# Questioning a Nanobody Against a Phosphopantetheine-Binding Protein

The target is a phosphopantetheine-binding protein from a Caulobacter species: MSAQAMVKQDGGQDSVRRVLALVDAMLARKQRPAAAPDGDLREAGLSSLDTVNLMLAVEGEFDLFLPQDEMTPENFRSAEAIARLVERVA

The starting binder is a nanobody, numbered sequentially along the chain: QVQLQESGGGLVQAGGSLRLSCVASGRTSSDSLWVWFRQAPGKERKFVAAIYGSKTRYAESVKGRFTISRDNAKNTVHLQMNSLKPEDTAVYYCHSLDRGDFGSYWGKGTQVTVSS

A model of the two together, with the target as the first chain:
Amino acid sequence: MSAQAMVKQDGGQDSVRRVLALVDAMLARKQRPAAAPDGDLREAGLSSLDTVNLMLAVEGEFDLFLPQDEMTPENFRSAEAIARLVERVA
Amino acid sequence: QVQLQESGGGLVQAGGSLRLSCVASGRTSSDSLWVWFRQAPGKERKFVAAIYGSKTRYAESVKGRFTISRDNAKNTVHLQMNSLKPEDTAVYYCHSLDRGDFGSYWGKGTQVTVSS
């Protein structure tokens, strides 16, 4: 699916798809399958270092700054959780 | 292919300062994420600081003491480390992540040792 098509969807689904694109690019480089939107990212194969990189990539993708107290294991458990965080902060 | 080389590590007394540099060779990307990580003996590698676009982020343990900066003309990222403590002793790694394809590059690391 093109980035253009993803941007034309509603905000909630667009955010999840954009986060999944970042997650899946990271997983692909580790030779892992694509993640489900609600899939646990640690179980999918992302390390603690990968999570830091994902956080930074999310801030870059959405042009926002995530509050430190929101950077919790629960908020970064899945692509959907991250997308909900992004929408709360935006 | 990108190669990263850190420099500026060494032995310093507590309260002192060091300035680390990370020079990228090969193809450079102005939109890359640049991250410093550190690894203390027997510990996992941990985040220290990052610079991406106009934004910077710091681990809580180094805020106010460390400053990350970038010199795009020289393809170099710096970490200014002030008020060093023995717990800052670690190998410091420069890490670059391409925003578009998540190409990931690591330097070999530079040792920082802070004596009391």

Nothing here was tested at the bench; the structures and every effect on binding are a model's predictions.

Trial 1. The incumbent is the starting nanobody. R99, in CDR3, lies against the target's G60 and forms a salt bridge with the target's E61, while G103, also in CDR3, only grazes the target's R29. What happens with two mutations together, R to Y at position 99 and G to E at position 103? The pair is expected to reduce affinity sharply, and the incumbent stays. The model finds no binding position it trusts, so there are no new contacts to read. One likely cost is that tyrosine, being uncharged, cannot replace arginine's salt bridge with E61.

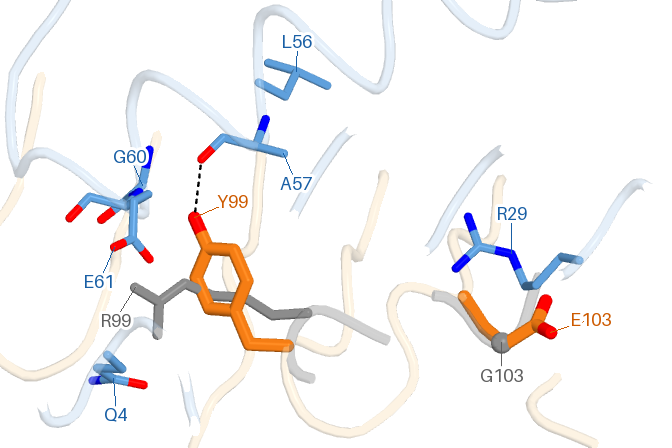
R99Y and G103E near the target's R29, G60 and E61, with the old side chains in gray, the new ones in orange and the target's residues in blue. Each close-up shows one of several predicted models, with close polar atoms joined by dashes; the description keeps to bonds found in a majority of the models.

Trial 2. In CDR2, K55 pairs its positive charge with the target's D63 and hydrogen-bonds to the backbone of the target's L64. In CDR3, F102 nestles against the target's L22 and A25, and its own backbone hydrogen-bonds to R29. Would this surface accept K to V at position 55 along with F to W at position 102? The modelled interaction gets much weaker, and the starting design remains the incumbent. No reliable placement emerges for either new residue. Valine has no charge to offer D63, which may explain part of the loss; the trial cannot say how much tryptophan adds.

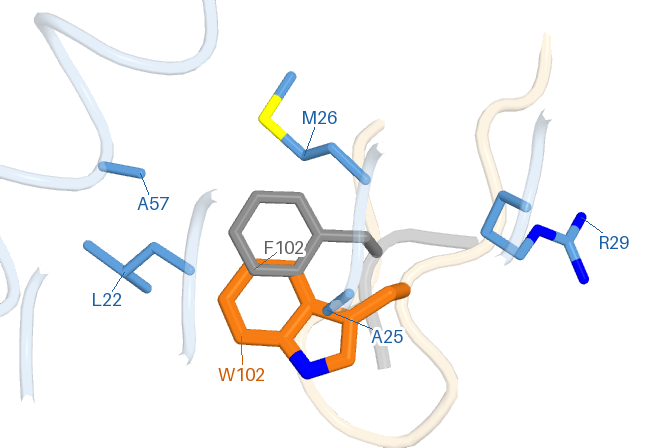
F102W beside the target's L22, A25, M26 and R29.

Trial 3. V35, in CDR1, rests on the target's L56, and R99 still holds its salt bridge with E61. How does the design respond to V to I at position 35, a slightly larger greasy side chain, and R to G at position 99, which removes a side chain altogether? Affinity is expected to drop heavily, so neither mutation is carried forward. Once more the model gives no dependable pose. Glycine leaves nothing to face the acidic E61, a probable contributor, though the isoleucine's share is unknown.

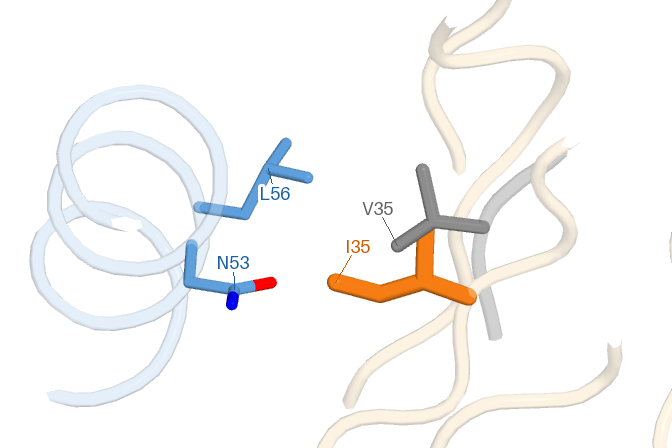
V35I beside the target's N53 and L56.

Trial 4. R57 is the busiest residue in CDR2: it lies against the target's M55, F65 and M71, forms a salt bridge with E59, and hydrogen-bonds to Q68 and to the backbone of L66. L97, in CDR3, lightly touches the target's N53. Can the design absorb R to P at position 57 with L to F at position 97? The modelled interaction gets weaker, and the incumbent is unchanged. The new residues have no trustworthy contacts. Proline carries no charge for E59, so the lost salt bridge is a reasonable suspect.

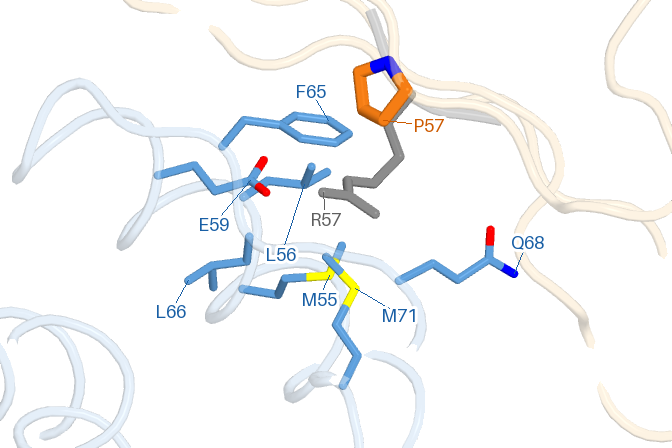
R57P among the target's E59, F65, L66, Q68 and M71.

Trial 5. Return to K55, with its salt bridge to D63 and its hydrogen bond to the backbone of L64, and to G103, which scarcely meets R29. What do K to L at position 55 and G to Q at position 103 do? Together they are expected to reduce affinity by a wide margin, and the starting design stays in place. The model settles on no credible pose. Leucine, like the valine tried earlier, is uncharged and cannot answer D63; that fits the result, but glutamine's effect is not separated.

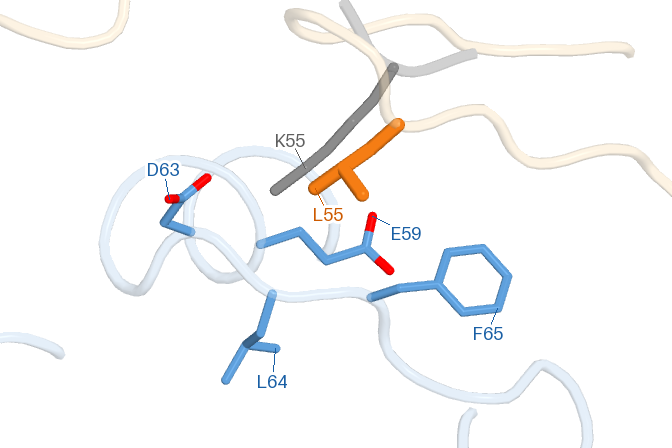
K55L near the target's E59, D63, L64 and F65.

Trial 6. Three mutations arrive at once: A to W at position 50, F to D at position 102 and G to E at position 103. A50, in CDR2, sits on the target's L56; F102 covers L22 and A25; G103 hardly reaches R29. Does the trio help or hurt? It hurts: the modelled interaction gets weaker, and the incumbent holds. No new contact can be read with confidence. Aspartate puts a charge where an aromatic ring had met nonpolar residues, a plausible part of the problem.

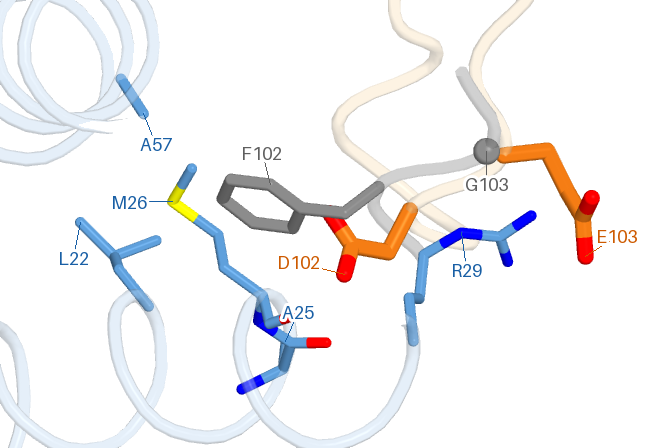
F102D and G103E near the target's L22, A25, M26 and R29, with the variant laid onto the earlier design's pose.

Trial 7. L33, in CDR1, packs against the target's L56 and A57. Y52, in CDR2, touches L56 and E59 and hydrogen-bonds to E59. What follows from L to I at position 33 and Y to R at position 52? This pair is expected to enhance affinity, and both mutations join the incumbent. I33 keeps L56 but gives up A57. R52 forms a salt bridge with the target's D63, hydrogen-bonds to the backbones of E59 and L64, and rests on G60. Some neighbouring contacts disappear: R45 with L49, K55 with the backbone of L64, and R57 with M55. A positive charge near acidic D63 probably helps, though the two mutations were not tested apart.

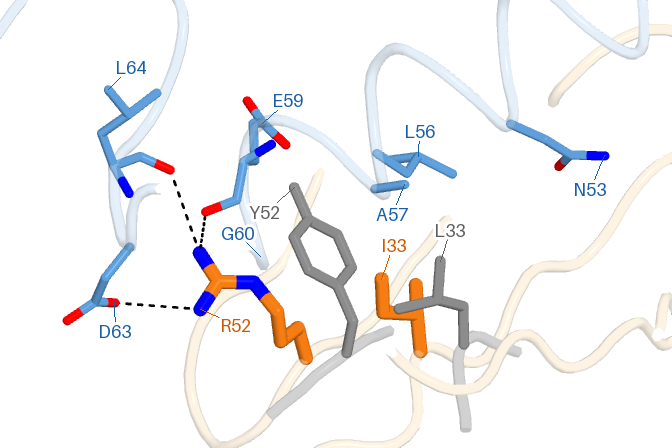
L33I and Y52R near the target's L56, A57, E59, G60, D63 and L64.

Trial 8. In the new incumbent, R57 retains its salt bridge with E59, its contacts with F65 and M71, and its hydrogen bonds to Q68 and the backbone of L66. D101, in CDR3, only brushes R29. Will the interface tolerate R to N at position 57 and D to L at position 101? The modelled interaction gets far weaker, and I33 and R52 remain without these additions. The pose is too uncertain to show what the newcomers do. Asparagine is polar but uncharged, so it probably costs the design its salt bridge with E59.

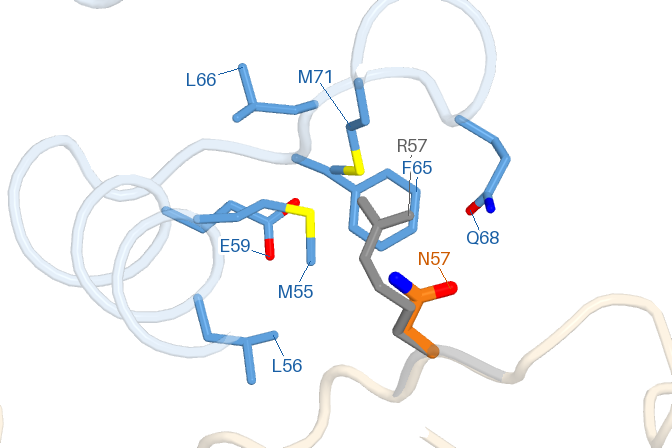
R57N among the target's E59, F65, L66, Q68 and M71, with the variant laid onto the earlier design's pose.

Trial 9. Suppose R57 becomes an aromatic: R to F at position 57, together with A to I at position 50 and R to Y at position 99. A50 still sits on L56, R57 still holds E59, and R99 now makes only light contact with G60 and E61. Where does that lead? To a large expected reduction in affinity, with the incumbent untouched. Again there is no pose worth interpreting. Two positive charges vanish near the target's acidic E59 and E61, which may matter, but three changes cannot be untangled here.

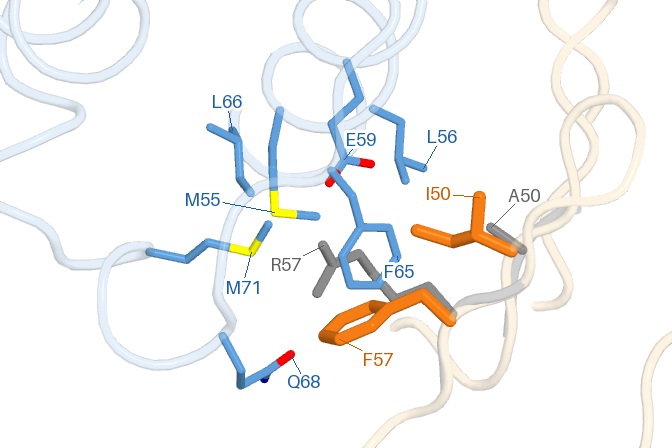
R57F and A50I near the target's L56, E59, F65, Q68 and M71, with the variant laid onto the earlier design's pose.

Trial 10. K55 has its salt bridge with D63, and R57 its salt bridge with E59. What if the arginine effectively moves over, with K to R at position 55 and R to L at position 57? The modelled interaction gets weaker, so the incumbent stays. This time the pose is readable. R55 takes up the salt bridge with E59, the hydrogen bond to the backbone of L66 and contact with F65, while L57 lies on L56, Q68 and M71. The backbone of Y58 gains a hydrogen bond to Q68. But V35 loses L56, and R52 loses both its salt bridge with D63 and its hydrogen bond to the backbone of E59. Those losses may outweigh the gains.

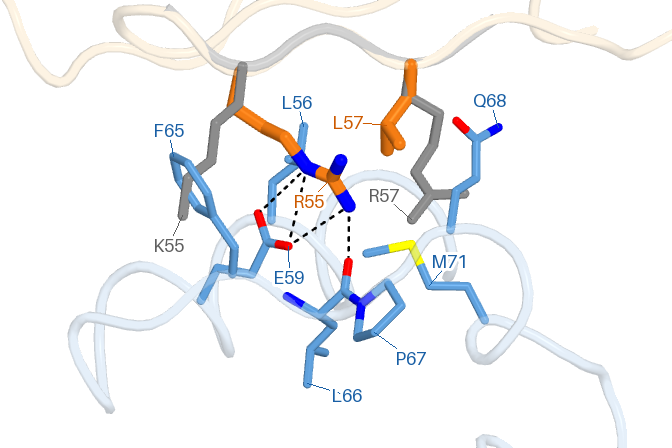
R57L and K55R near the target's E59, F65, L66, Q68 and M71, with the old binder laid onto the new pose.

Trial 11. Three CDR2 residues change: A to G at position 50, R to K at position 52 and R to A at position 57. In the incumbent, A50 meets L56, R52 pairs with D63, and R57 pairs with E59. Is the remaining lysine enough? Apparently not: affinity is expected to fall steeply, and none of the three is kept. No firm contacts are predicted. Alanine is short and uncharged, so losing R57's link to E59 is one likely factor.

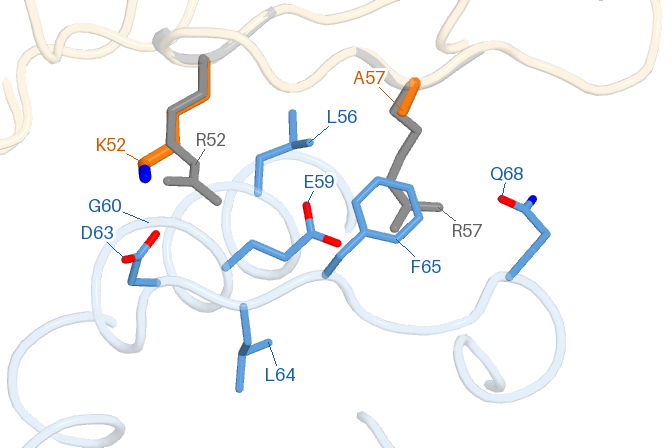
R57A and R52K near the target's E59, G60, D63, F65 and Q68, with the variant laid onto the earlier design's pose.

Trial 12. Consider V to W at position 35, R to V at position 57 and G to E at position 103. V35 packs against L56, R57 has its full set of contacts around E59, and G103 still barely meets R29. What does the combination do? It makes the modelled interaction much weaker, leaving the incumbent as it was. The model offers no dependable arrangement. Valine cannot supply the charge E59 had been paired with, a probable cost; whether tryptophan's bulk also interferes is left open.

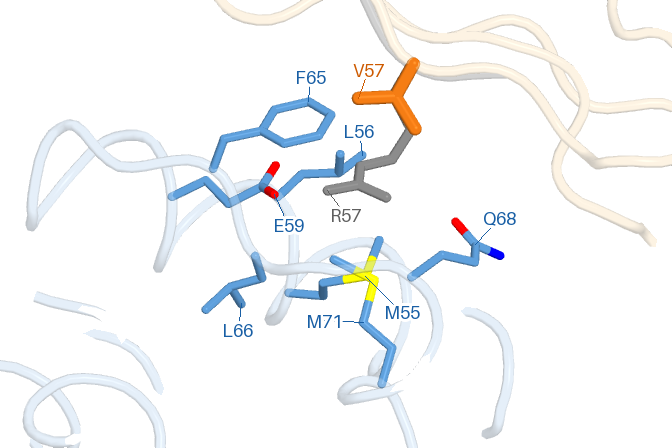
R57V among the target's E59, F65, L66, Q68 and M71, with the variant laid onto the earlier design's pose.

Trial 13. L97 packs against N53, and F102 now covers L22, A25, M26 and A57 while its backbone hydrogen-bonds to R29. How do L to N at position 97 and F to L at position 102 fare? They are expected to reduce affinity, and the incumbent is retained. N97 makes only slight contact with N53, L56 and A57. L102 keeps M26 and A57 but loses L22, A25 and the backbone hydrogen bond. Elsewhere, R52 leaves G60 for D63 and F65, A50 loses L56, R57 loses its hydrogen bond to Q68, and the binder's D31 comes near the like-charged D63. Leucine's smaller side chain probably covers less of the nonpolar patch.

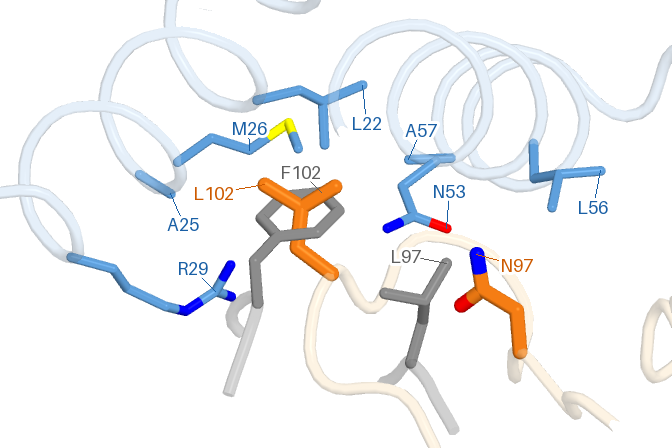
F102L and L97N near the target's L22, A25, M26, N53 and A57.

Trial 14. Three arginines are replaced: R to H at position 52, R to L at position 57 and R to Y at position 99. The first pairs with D63, the second with E59, and the third lightly touches G60 and E61. Can the interface do without them? The prediction is a severe loss of affinity, and the incumbent keeps all three. No reliable pose is found. Less positive charge opposite an acidic stretch of the target is the simplest explanation, though not a proven one.

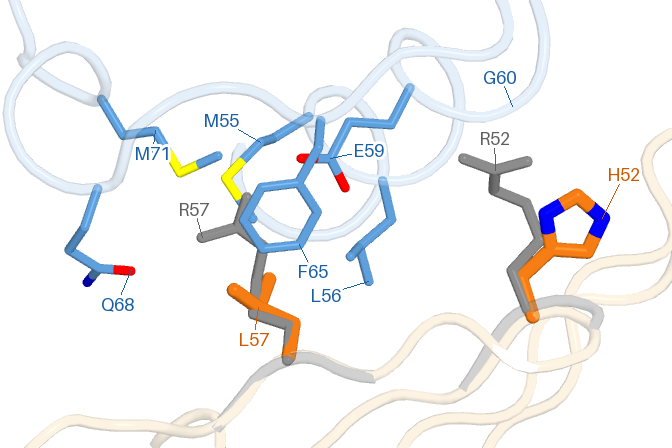
R57L and R52H near the target's L56, E59, G60, Q68 and M71, with the variant laid onto the earlier design's pose.

Trial 15. Now R to H at position 52 comes with G to L at position 103. R52 has its salt bridge with D63, and G103 its faint touch on R29. Which way does the balance tip? Toward a weaker modelled interaction, so the incumbent survives. H52 merely skims G60. L103 does settle on R29, and R57 regains M55, but F102 loses L22 and its backbone hydrogen bond to R29. Histidine is mostly uncharged at neutral pH, so losing the pairing with D63 is a likely cost.

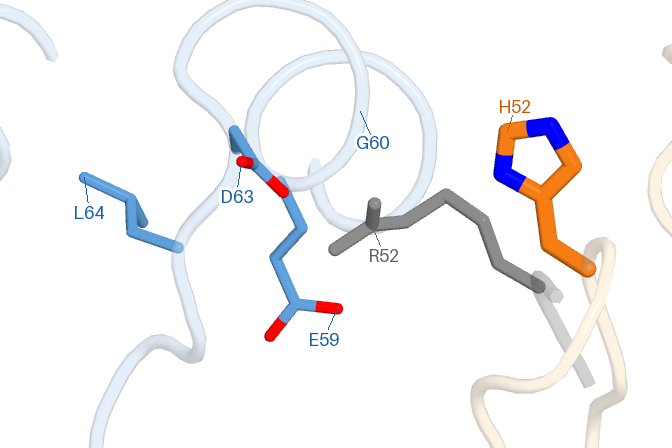
R52H near the target's E59, G60, D63 and L64.

Trial 16. Take K to R at position 55 and R to L at position 57, the pair from trial 10, and add G to E at position 103. The incumbent's K55 pairs with D63, its R57 with E59, and its G103 scarcely reaches R29. Does the third mutation change the answer? It does: the trio is expected to enhance affinity, and all three are carried forward. The binder's modelled position shifts. R55 again pairs with E59, touches F65 and hydrogen-bonds to the backbone of L66; L57 packs on L56 and M71; and E103 forms a salt bridge with R29. I33 gains A57, and R52 now packs on L56 and hydrogen-bonds to its backbone. V35 and A50 lose L56, and F37 loses V52. Because trial 10 lacked only E103, the difference between the two points to that residue, probably through its opposite charge to R29.

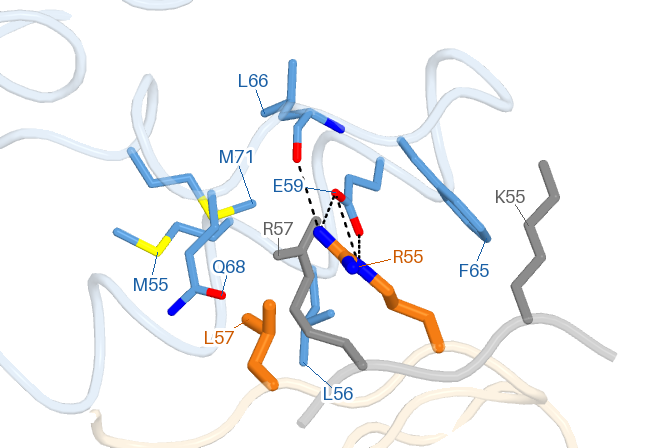
R57L and K55R near the target's L56, E59, F65, L66, Q68 and M71.

Trial 17. L97 lies against the target's N53, while G100, in CDR3, has no lasting contact with the target. What do L to S at position 97 and G to K at position 100 bring? The modelled interaction gets stronger, and both mutations enter the incumbent. S97 hydrogen-bonds to N53, and K100 just touches A25. F102 adds contacts with N53 and A57, while H95 loses its hydrogen bond to N53. A small polar serine suits polar N53, a likely benefit, but lysine's contribution is not isolated.

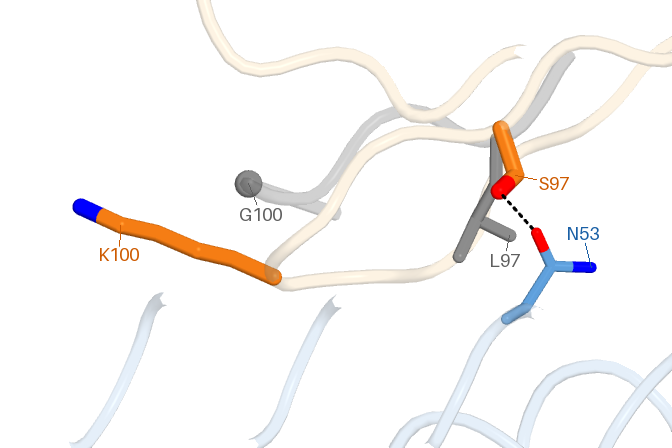
L97S and G100K near the target's N53.

Trial 18. D101 now forms a salt bridge with R29, and its backbone hydrogen-bonds there too. F102 covers L22, A25, M26, N53 and A57. What becomes of the CDR3 tip under D to N at position 101 and F to R at position 102? Affinity is expected to fall drastically, and the incumbent stands. N101 keeps the backbone hydrogen bond to R29, packs on M26, and hydrogen-bonds through its side chain to the backbone of L22. R102 scarcely touches R29, and E103 loses its contact there. Swapping the aromatic ring for a charged side chain likely forfeits much of the nonpolar packing.

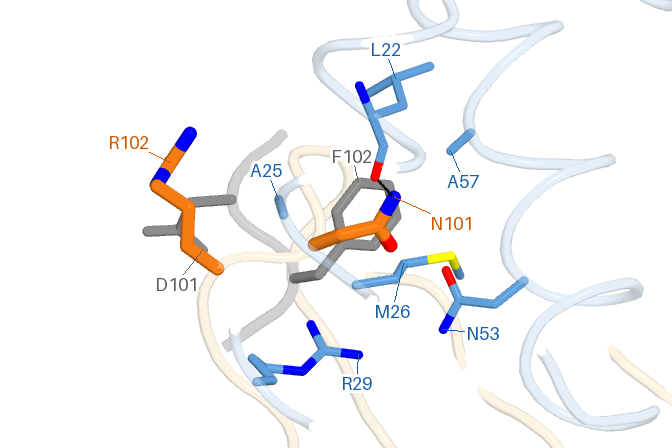
F102R and D101N near the target's L22, A25, M26, R29, N53 and A57, with the old binder laid onto the new pose.

Trial 19. L57 packs on L56, Q68 and M71, and E103 lies against R29. How does the incumbent take L to S at position 57 and E to Q at position 103? Badly: the modelled interaction gets much weaker, and both original residues stay. There is no trustworthy pose to inspect. Serine is smaller and more polar than leucine, so it probably covers L56 and M71 less well, while the loss of E103's charge may also count.

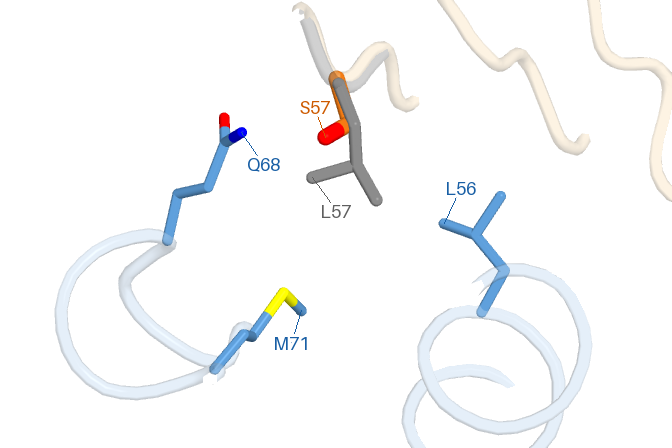
L57S near the target's L56, Q68 and M71, with the variant laid onto the earlier design's pose.

The best design is therefore the incumbent from trial 17, carrying I33, R52, R55, L57, S97, K100 and E103. Its predicted affinity is far better than the starting nanobody's: QVQLQESGGGLVQAGGSLRLSCVASGRTSSDSIWVWFRQAPGKERKFVAAIRGSRTLYAESVKGRFTISRDNAKNTVHLQMNSLKPEDTAVYYCHSSDRKDFESYWGKGTQVTVSS

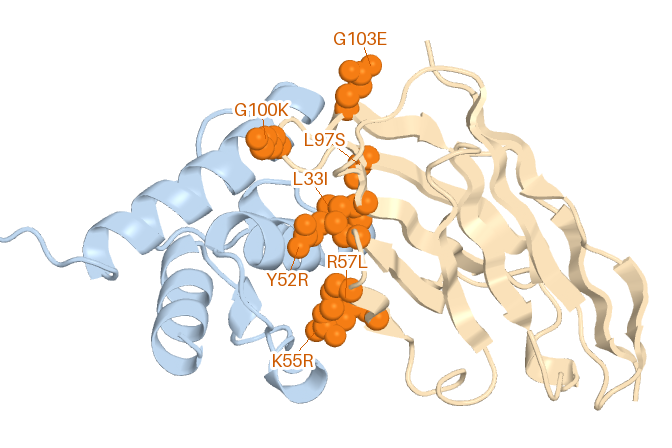
The whole final complex, with the target in pale blue, the binder in pale orange and the side chains that differ from the start as orange spheres.

What does this target want from a binder? The predictions favor an aromatic residue at position 102, over the patch formed by L22, A25, M26, N53 and A57. Phenylalanine is the only residue there in any incumbent; tryptophan, leucine, aspartate and arginine all came with losses, though always alongside other mutations.

Around the target's R29, the predictions favor acidic side chains at positions 101 and 103. E103 has the clearest support, since adding it to R55 and L57 turned a loss into a gain. It did not rescue the other combinations it joined.

Facing the acidic E59 and E61, the model favors arginine at positions 55 and 99. In CDR2, position 55 can take over the pairing with E59, leaving position 57 free for a leucine over L56 and M71. That exchange paid off only with E103 present. Arginine at 52 also looks useful, first near D63 and later on L56. At position 97, a small polar serine appears to suit N53.

Best avoided are uncharged replacements for R99, valine or leucine at 55, and changes at 57 that give up its charge without arginine at 55. Changes at V35 and A50 never accompanied a gain, but none was tested alone, so caution there is sensible rather than established.